Target, the bacterial UPF0102 protein DIU46_01065: MTNISGQWGEAKAAEYLRGLGYEIKLMNWRSRFGEVDIVAQEGGTVVFVEVKTRQRYRGMFGTPLDAITPDKVRRLSRLAADFSAQYKLSLPIRLDVVAVTANDTPRLIRGVEPIDINR

Starting antibody Fv: VH: QVQLVQSGAEVKKPGASVKVSCKASGYDFTKYALNWMRQAPGQGLEWMGWIYINTGNKTYADKFQGRVTFTLDTSISTAYMELSRLRSDDTAVYYCARSFNLISIDPTAFDIWGQGTLVTVSS VL: DVVMTQSPLSLPVTLGQPASISCRSSQSLLDIVGNNDLHWYLQKPGQSPQLLIYLASKRASGVPDRFSGSGSGTDFTLKISRVEAEDVGVYYCMQSRQTPRTFGQGTKLEIK

Antibody residues carry H: or L: for the heavy or light chain, target residues have no prefix, and numbering is sequential along each chain. The site runs from a helix bearing Glu15, Arg18 and Gly19, through a short loop, into the strand from Glu23 to Met27. CDR-H2 lies against the helix, while H:Asp106 in CDR-H3 pairs with Arg18 and hydrogen-bonds to the Ile24 backbone. CDR-L1 surrounds Lys25 and reaches a hydrophobic patch that includes Val46, Tyr87 and Leu89. All structures and binding effects here are computed and await experimental confirmation.

The first mutant combines H:Asn101→His, L:Gly34→Arg and L:Asp37→Glu. Computed binding goes up, and it replaces the starting design as the baseline. L:Asp37 only grazes Lys25, whereas glutamate, one carbon longer, forms a salt bridge despite lying near Glu23. L:Arg34 adds packing against Tyr87. H:His101 keeps the contact with Arg18, though the H:Leu102 backbone loses its hydrogen bond to that residue. The CDR-L1 gains are plausible causes, but neither is isolated.

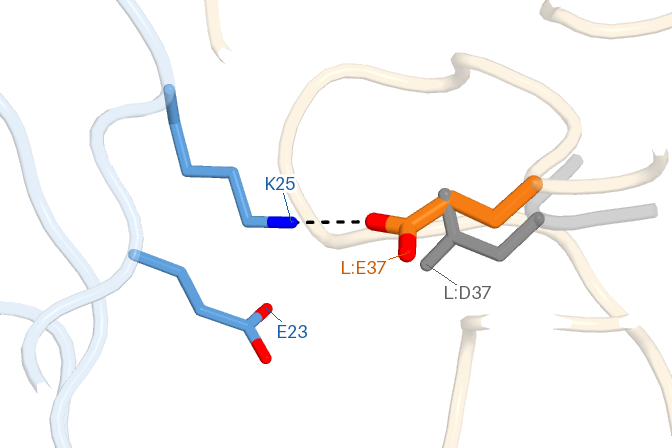
L:Asp37→Glu beside Glu23 and Lys25, with the old side chain gray, the new one orange and target residues blue. Throughout, dashed lines are the polar contacts of just the one model drawn; the description keeps to bonds found in a majority of the models.

Together, H:Tyr52→Thr, H:Asn57→His, H:His101→Thr and L:Ile32→Trp are expected to hurt badly. No reliable complex emerges, so only the old contacts offer clues. L:Ile32 fits among Lys25, Gln41, Val46 and Leu89, where tryptophan may be too large. The heavy-chain mutations also replace residues that meet Arg18 and Gly19.

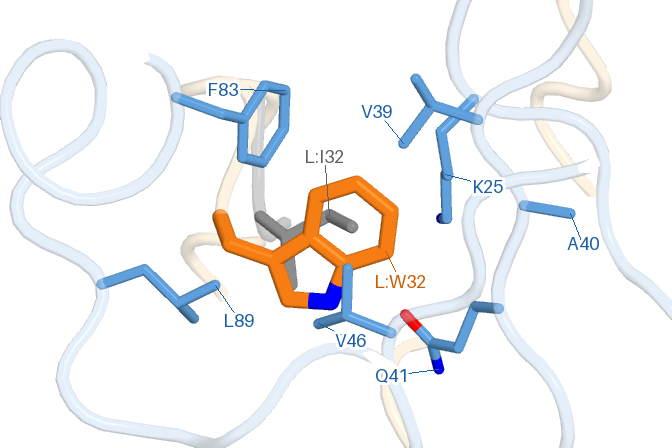
L:Ile32→Trp among Lys25, Gln41, Val46 and Leu89.

With H:Ser104→Tyr, L:Asp31→Gly and L:Val33→Trp, computed binding goes down sharply, and the antibody cannot be placed with confidence. Glycine removes the carboxylate that pairs with Lys25. Tryptophan may crowd the space valine occupies against Lys25, Leu26, Phe83 and Tyr87, while tyrosine adds bulk where serine skims the strand.

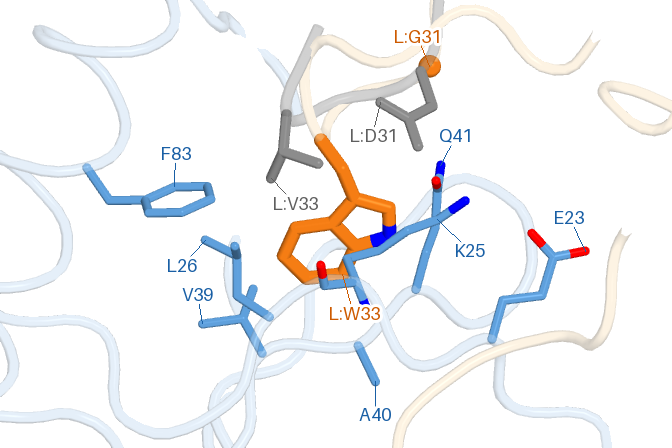
L:Val33→Trp and L:Asp31→Gly near Lys25, Leu26 and Phe83, overlaid on the baseline pose.

H:His101→Gln, L:Asp31→Gln, L:Val33→Tyr and L:Arg97→Leu are expected to hurt severely. The binding geometry is uncertain, but neutral glutamine cannot replace the L:Asp31 salt bridge, and tyrosine may overfill valine's place. Changes to the Arg18 contact of H:His101 and the marginal Gln41 contact of L:Arg97 could contribute.

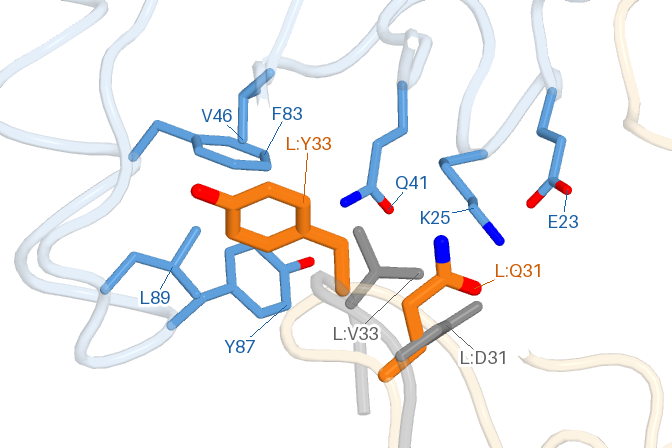
L:Val33→Tyr and L:Asp31→Gln near Lys25, Phe83 and Tyr87, overlaid on the baseline pose.

The next mutant carries H:Asn57→Val, H:Ile103→Glu, H:Ser104→Asp and H:Ile105→Arg, and computed binding goes down. Valine gives up asparagine's hydrogen bond to the Gly19 backbone. The new CDR-H3 charges replace light contacts with the strand without forming salt bridges, and H:Arg105 sits near the similarly charged Lys25. Packing is also lost elsewhere, at Glu15, Lys25 and Phe83.

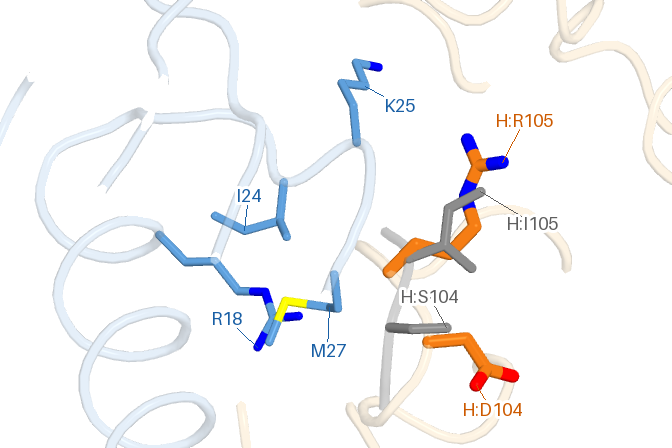
H:Ser104→Asp and H:Ile105→Arg beside Ile24, Lys25 and Met27.

Combining H:His101→Asp, H:Ile105→Ser and L:Val33→Ile is expected to hurt. Aspartate might seem a natural partner for Arg18, yet it loses most of histidine's contact and forms no salt bridge. H:Ser105 stays peripheral, and L:Ile33, although larger than valine, no longer meets Phe83. New packing of H:Asn57 against Gly19 apparently does not compensate.

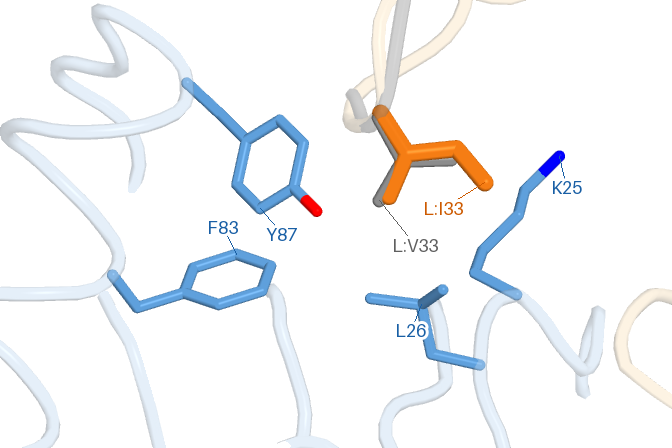
L:Val33→Ile with Lys25, Leu26, Phe83 and Tyr87.

After H:Tyr52→Ala, H:Asp106→Gln and L:Arg101→Leu, computed binding goes far down, leaving no dependable model of the complex. H:Asp106 links helix and strand through Arg18 and Ile24, so losing its charge is a likely cost. Alanine also removes the ring lying against Arg18 and Gly19, whereas L:Arg101 only brushes Glu23 in the baseline.

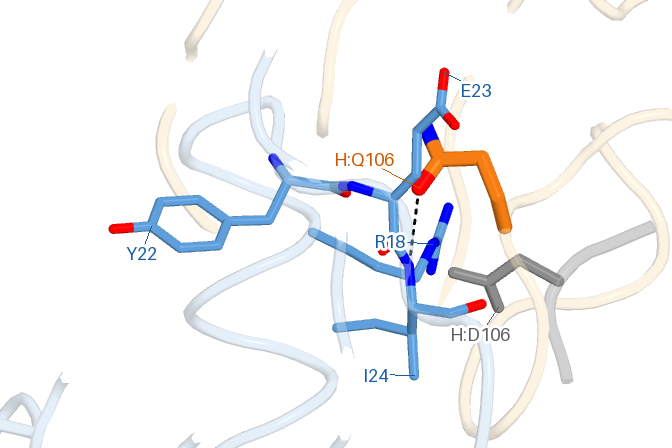
H:Asp106→Gln with Arg18, Tyr22, Glu23 and Ile24.

H:Tyr52→His, H:Asn57→Lys and L:Ala60→Phe leave computed binding about level, so the baseline stays. Histidine trades packing against Arg18 for a hydrogen bond to its backbone and rests against Gly19 and Gly21. Lysine bonds to the backbone of Leu20 instead of Gly19, and H:Thr108 gains contact with Glu23. These exchanges may roughly cancel. Neither residue at L:60 holds a target contact.

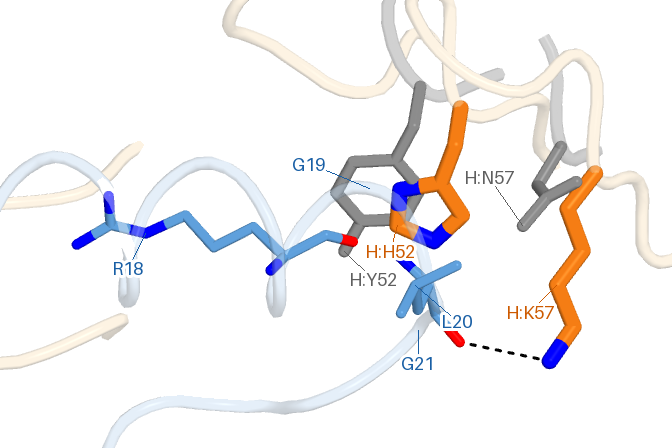
H:Tyr52→His and H:Asn57→Lys along Arg18, Gly19, Leu20 and Gly21.

A mutant with H:Thr55→Val, H:Ser104→Thr and L:Val33→Pro shows computed binding going down steeply, and its placement is unresolved. Valine lacks the hydroxyl with which H:Thr55 probably bonds to the Gly19 backbone. Proline may distort CDR-L1 at the hydrophobic patch, and H:Thr104 adds a branch close to the strand.

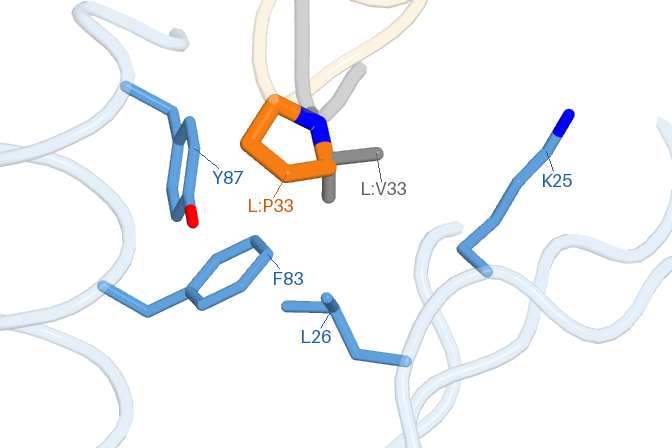
L:Val33→Pro near Lys25, Leu26, Phe83 and Tyr87, overlaid on the baseline pose.

H:Tyr52→Thr, H:Thr55→Phe and L:Asp31→Ser are expected to hurt. The CDR-H2 contacts move away from Arg18 and Gly19: H:Thr52 hydrogen-bonds to Glu15, and phenylalanine lies against Trp8, Ala11, Lys12 and Glu15. The hydrogen bonds from H:Asn54, H:Thr55 and H:Asn57 to the helix backbone disappear, as does the L:Asp31 salt bridge. The new packing seems a poor substitute.

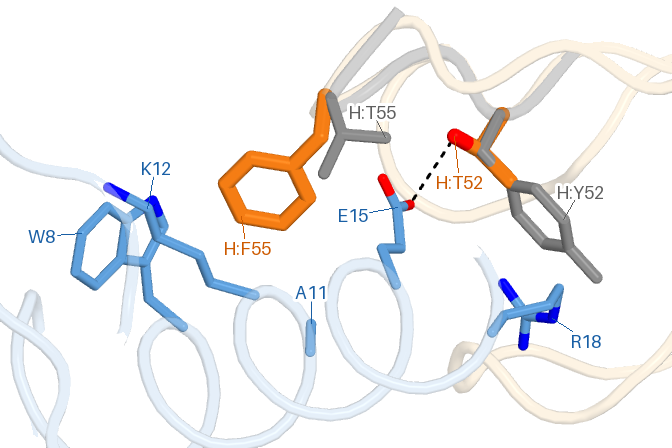
H:Thr55→Phe and H:Tyr52→Thr near Trp8, Ala11, Lys12 and Glu15, with the baseline overlaid on the new pose.

With H:Tyr52→His, H:Asn57→Lys and H:Ile105→Arg, computed binding goes up, and all three enter the baseline. H:His52 again bonds to the Arg18 backbone, H:Lys57 swaps the Gly19 hydrogen bond for packing against Leu20 and Gly21, and H:His101 gains a hydrogen bond to Arg18. H:Arg105 lies against Lys25, which isoleucine hardly reaches. The same CDR-H2 pair is neutral alongside L:Ala60→Phe, suggesting that arginine contributes, perhaps because here, unlike in its earlier appearance, packing offsets the charge repulsion.

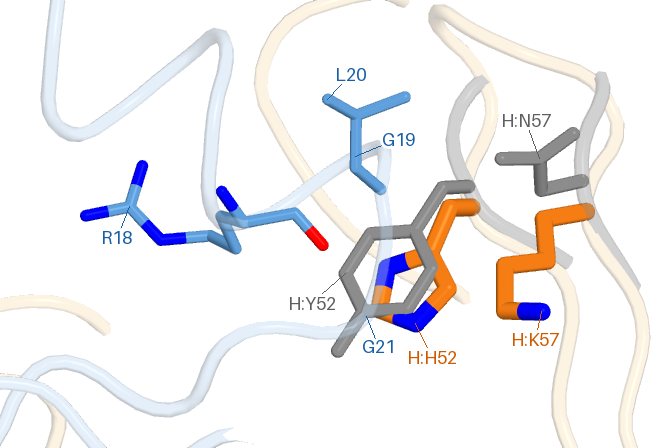
H:Tyr52→His and H:Asn57→Lys beside Arg18, Gly19, Leu20 and Gly21.

The set H:Ser104→Trp, H:Arg105→Tyr, H:Asp106→Glu and L:Ile32→Tyr is expected to hurt greatly, and it yields no trustworthy complex. In the baseline, H:Ser104 and H:Asp106 pair backbone to backbone with Met27 and Ile24. Two aromatics and a longer acid may disturb that alignment, while tyrosine may not fit isoleucine's place by Val46 and Leu89.

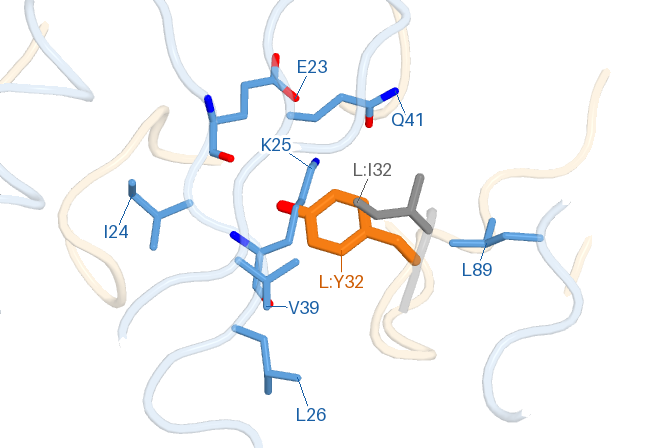
L:Ile32→Tyr near Lys25, Gln41 and Leu89, overlaid on the baseline pose.

For H:Lys57→Val, H:Arg105→Lys, L:Val33→Glu and L:Arg34→His, computed binding goes down heavily, with no clear docking arrangement. Glutamate would bring a charge against Leu26, Phe83 and Tyr87, where shedding water is probably costly. The other mutations shorten side chains that rest on Leu20, Gly21, Lys25 and Tyr87.

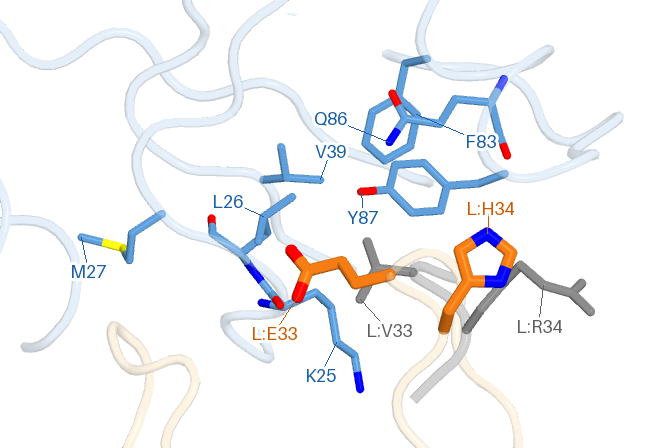
L:Val33→Glu and L:Arg34→His near Leu26, Phe83 and Tyr87, overlaid on the baseline pose.

H:Lys57→Asn, H:His101→Leu, H:Arg105→Gln and H:Thr108→Tyr are expected to hurt a great deal. Asparagine recovers its Gly19 hydrogen bond, but leucine meets Arg18 without histidine's hydrogen bond, glutamine gives up the Lys25 packing, and tyrosine only skims Tyr22 to Ile24. H:Ser104 loses its bond to Met27 and H:Asp106 its packing against Ile24, while L:Arg97 replaces L:Arg101 as the partner of Glu23. A loosened CDR-H3 is the likely explanation.

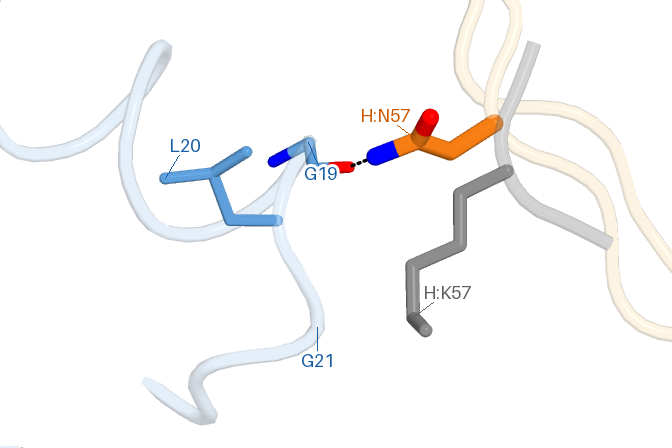
H:Lys57→Asn beside Gly19, Leu20 and Gly21.

H:Ile53→Pro, H:Asn54→Leu, H:Leu102→Thr and L:Asn35→Ile are expected to help, and they join the baseline. H:Leu54 exchanges a hydrogen bond to the Glu15 backbone for packing against Gly19. H:Thr102 just reaches Arg18, and H:Pro53 and L:Ile35, like their predecessors, make no lasting contact. Elsewhere, H:Lys31 gains a salt bridge with Glu15, H:Trp50 meets Gly21 and H:Thr108 meets Glu23. However, H:His52 and H:His101 lose their hydrogen bonds to Arg18, and L:Ile32 leaves Gln41. The loops may settle more favorably, but these mixed changes do not clearly explain the gain.

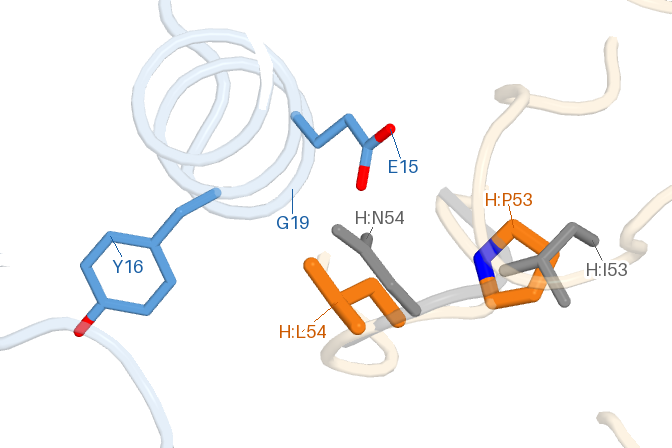
H:Asn54→Leu and H:Ile53→Pro near Glu15, Tyr16 and Gly19.

With H:Leu54→Tyr, H:Asp106→Tyr and L:Ile32→Leu, computed binding goes down sharply, and the modelled complex is unreliable. H:Tyr106 cannot keep the Arg18 salt bridge, and H:Tyr54 adds bulk at Gly19. Leucine's different branching might also fit Val46 and Leu89 less well, but its effect cannot be separated.

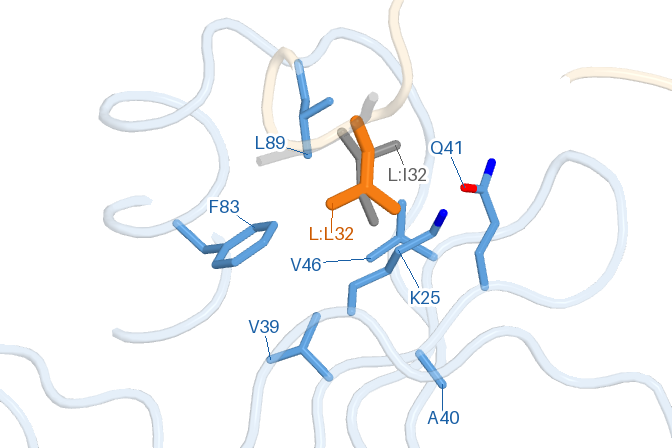
L:Ile32→Leu among Lys25, Gln41, Val46 and Leu89.

The best design, predicted to bind far better than the start, carries H:Tyr52→His, H:Ile53→Pro, H:Asn54→Leu, H:Asn57→Lys, H:Asn101→His, H:Leu102→Thr, H:Ile105→Arg, L:Gly34→Arg, L:Asn35→Ile and L:Asp37→Glu.

Its sequence: VH: QVQLVQSGAEVKKPGASVKVSCKASGYDFTKYALNWMRQAPGQGLEWMGWIHPLTGKKTYADKFQGRVTFTLDTSISTAYMELSRLRSDDTAVYYCARSFHTISRDPTAFDIWGQGTLVTVSS VL: DVVMTQSPLSLPVTLGQPASISCRSSQSLLDIVRINELHWYLQKPGQSPQLLIYLASKRASGVPDRFSGSGSGTDFTLKISRVEAEDVGVYYCMQSRQTPRTFGQGTKLEIK

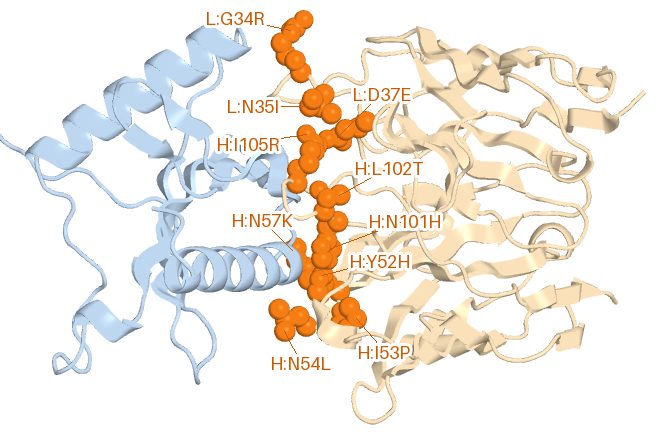
The final complex, with the target pale blue, the antibody pale orange and side chains that differ from the start as orange spheres.

The predictions favor a binder built around aspartate at H:106, which joins Arg18 to the Ile24 backbone, and the compact, branched L:Ile32 and L:Val33 on the hydrophobic patch. A small H:Ser104 appears to suit backbone pairing with the strand. Every mutant altering one of these positions loses computed binding, although always in company with other mutations.

Around that core, the favored design matches the target's charges, with H:Lys31 at Glu15, L:Glu37 at Lys25 and L:Arg101 at Glu23. Histidines at H:52 and H:101 meet Arg18, H:Leu54 and H:Thr55 cover Gly19, and the long side chains of H:Lys57, H:Arg105 and L:Arg34 reach Leu20, Lys25 and Tyr87. L:Asp31 is also worth keeping, since all mutants replacing it fare worse, even though it is not among the final contacts. The predictions argue against aromatics at the core positions, proline or a negative charge at L:33, and new CDR-H3 charges that gain neither a partner nor packing.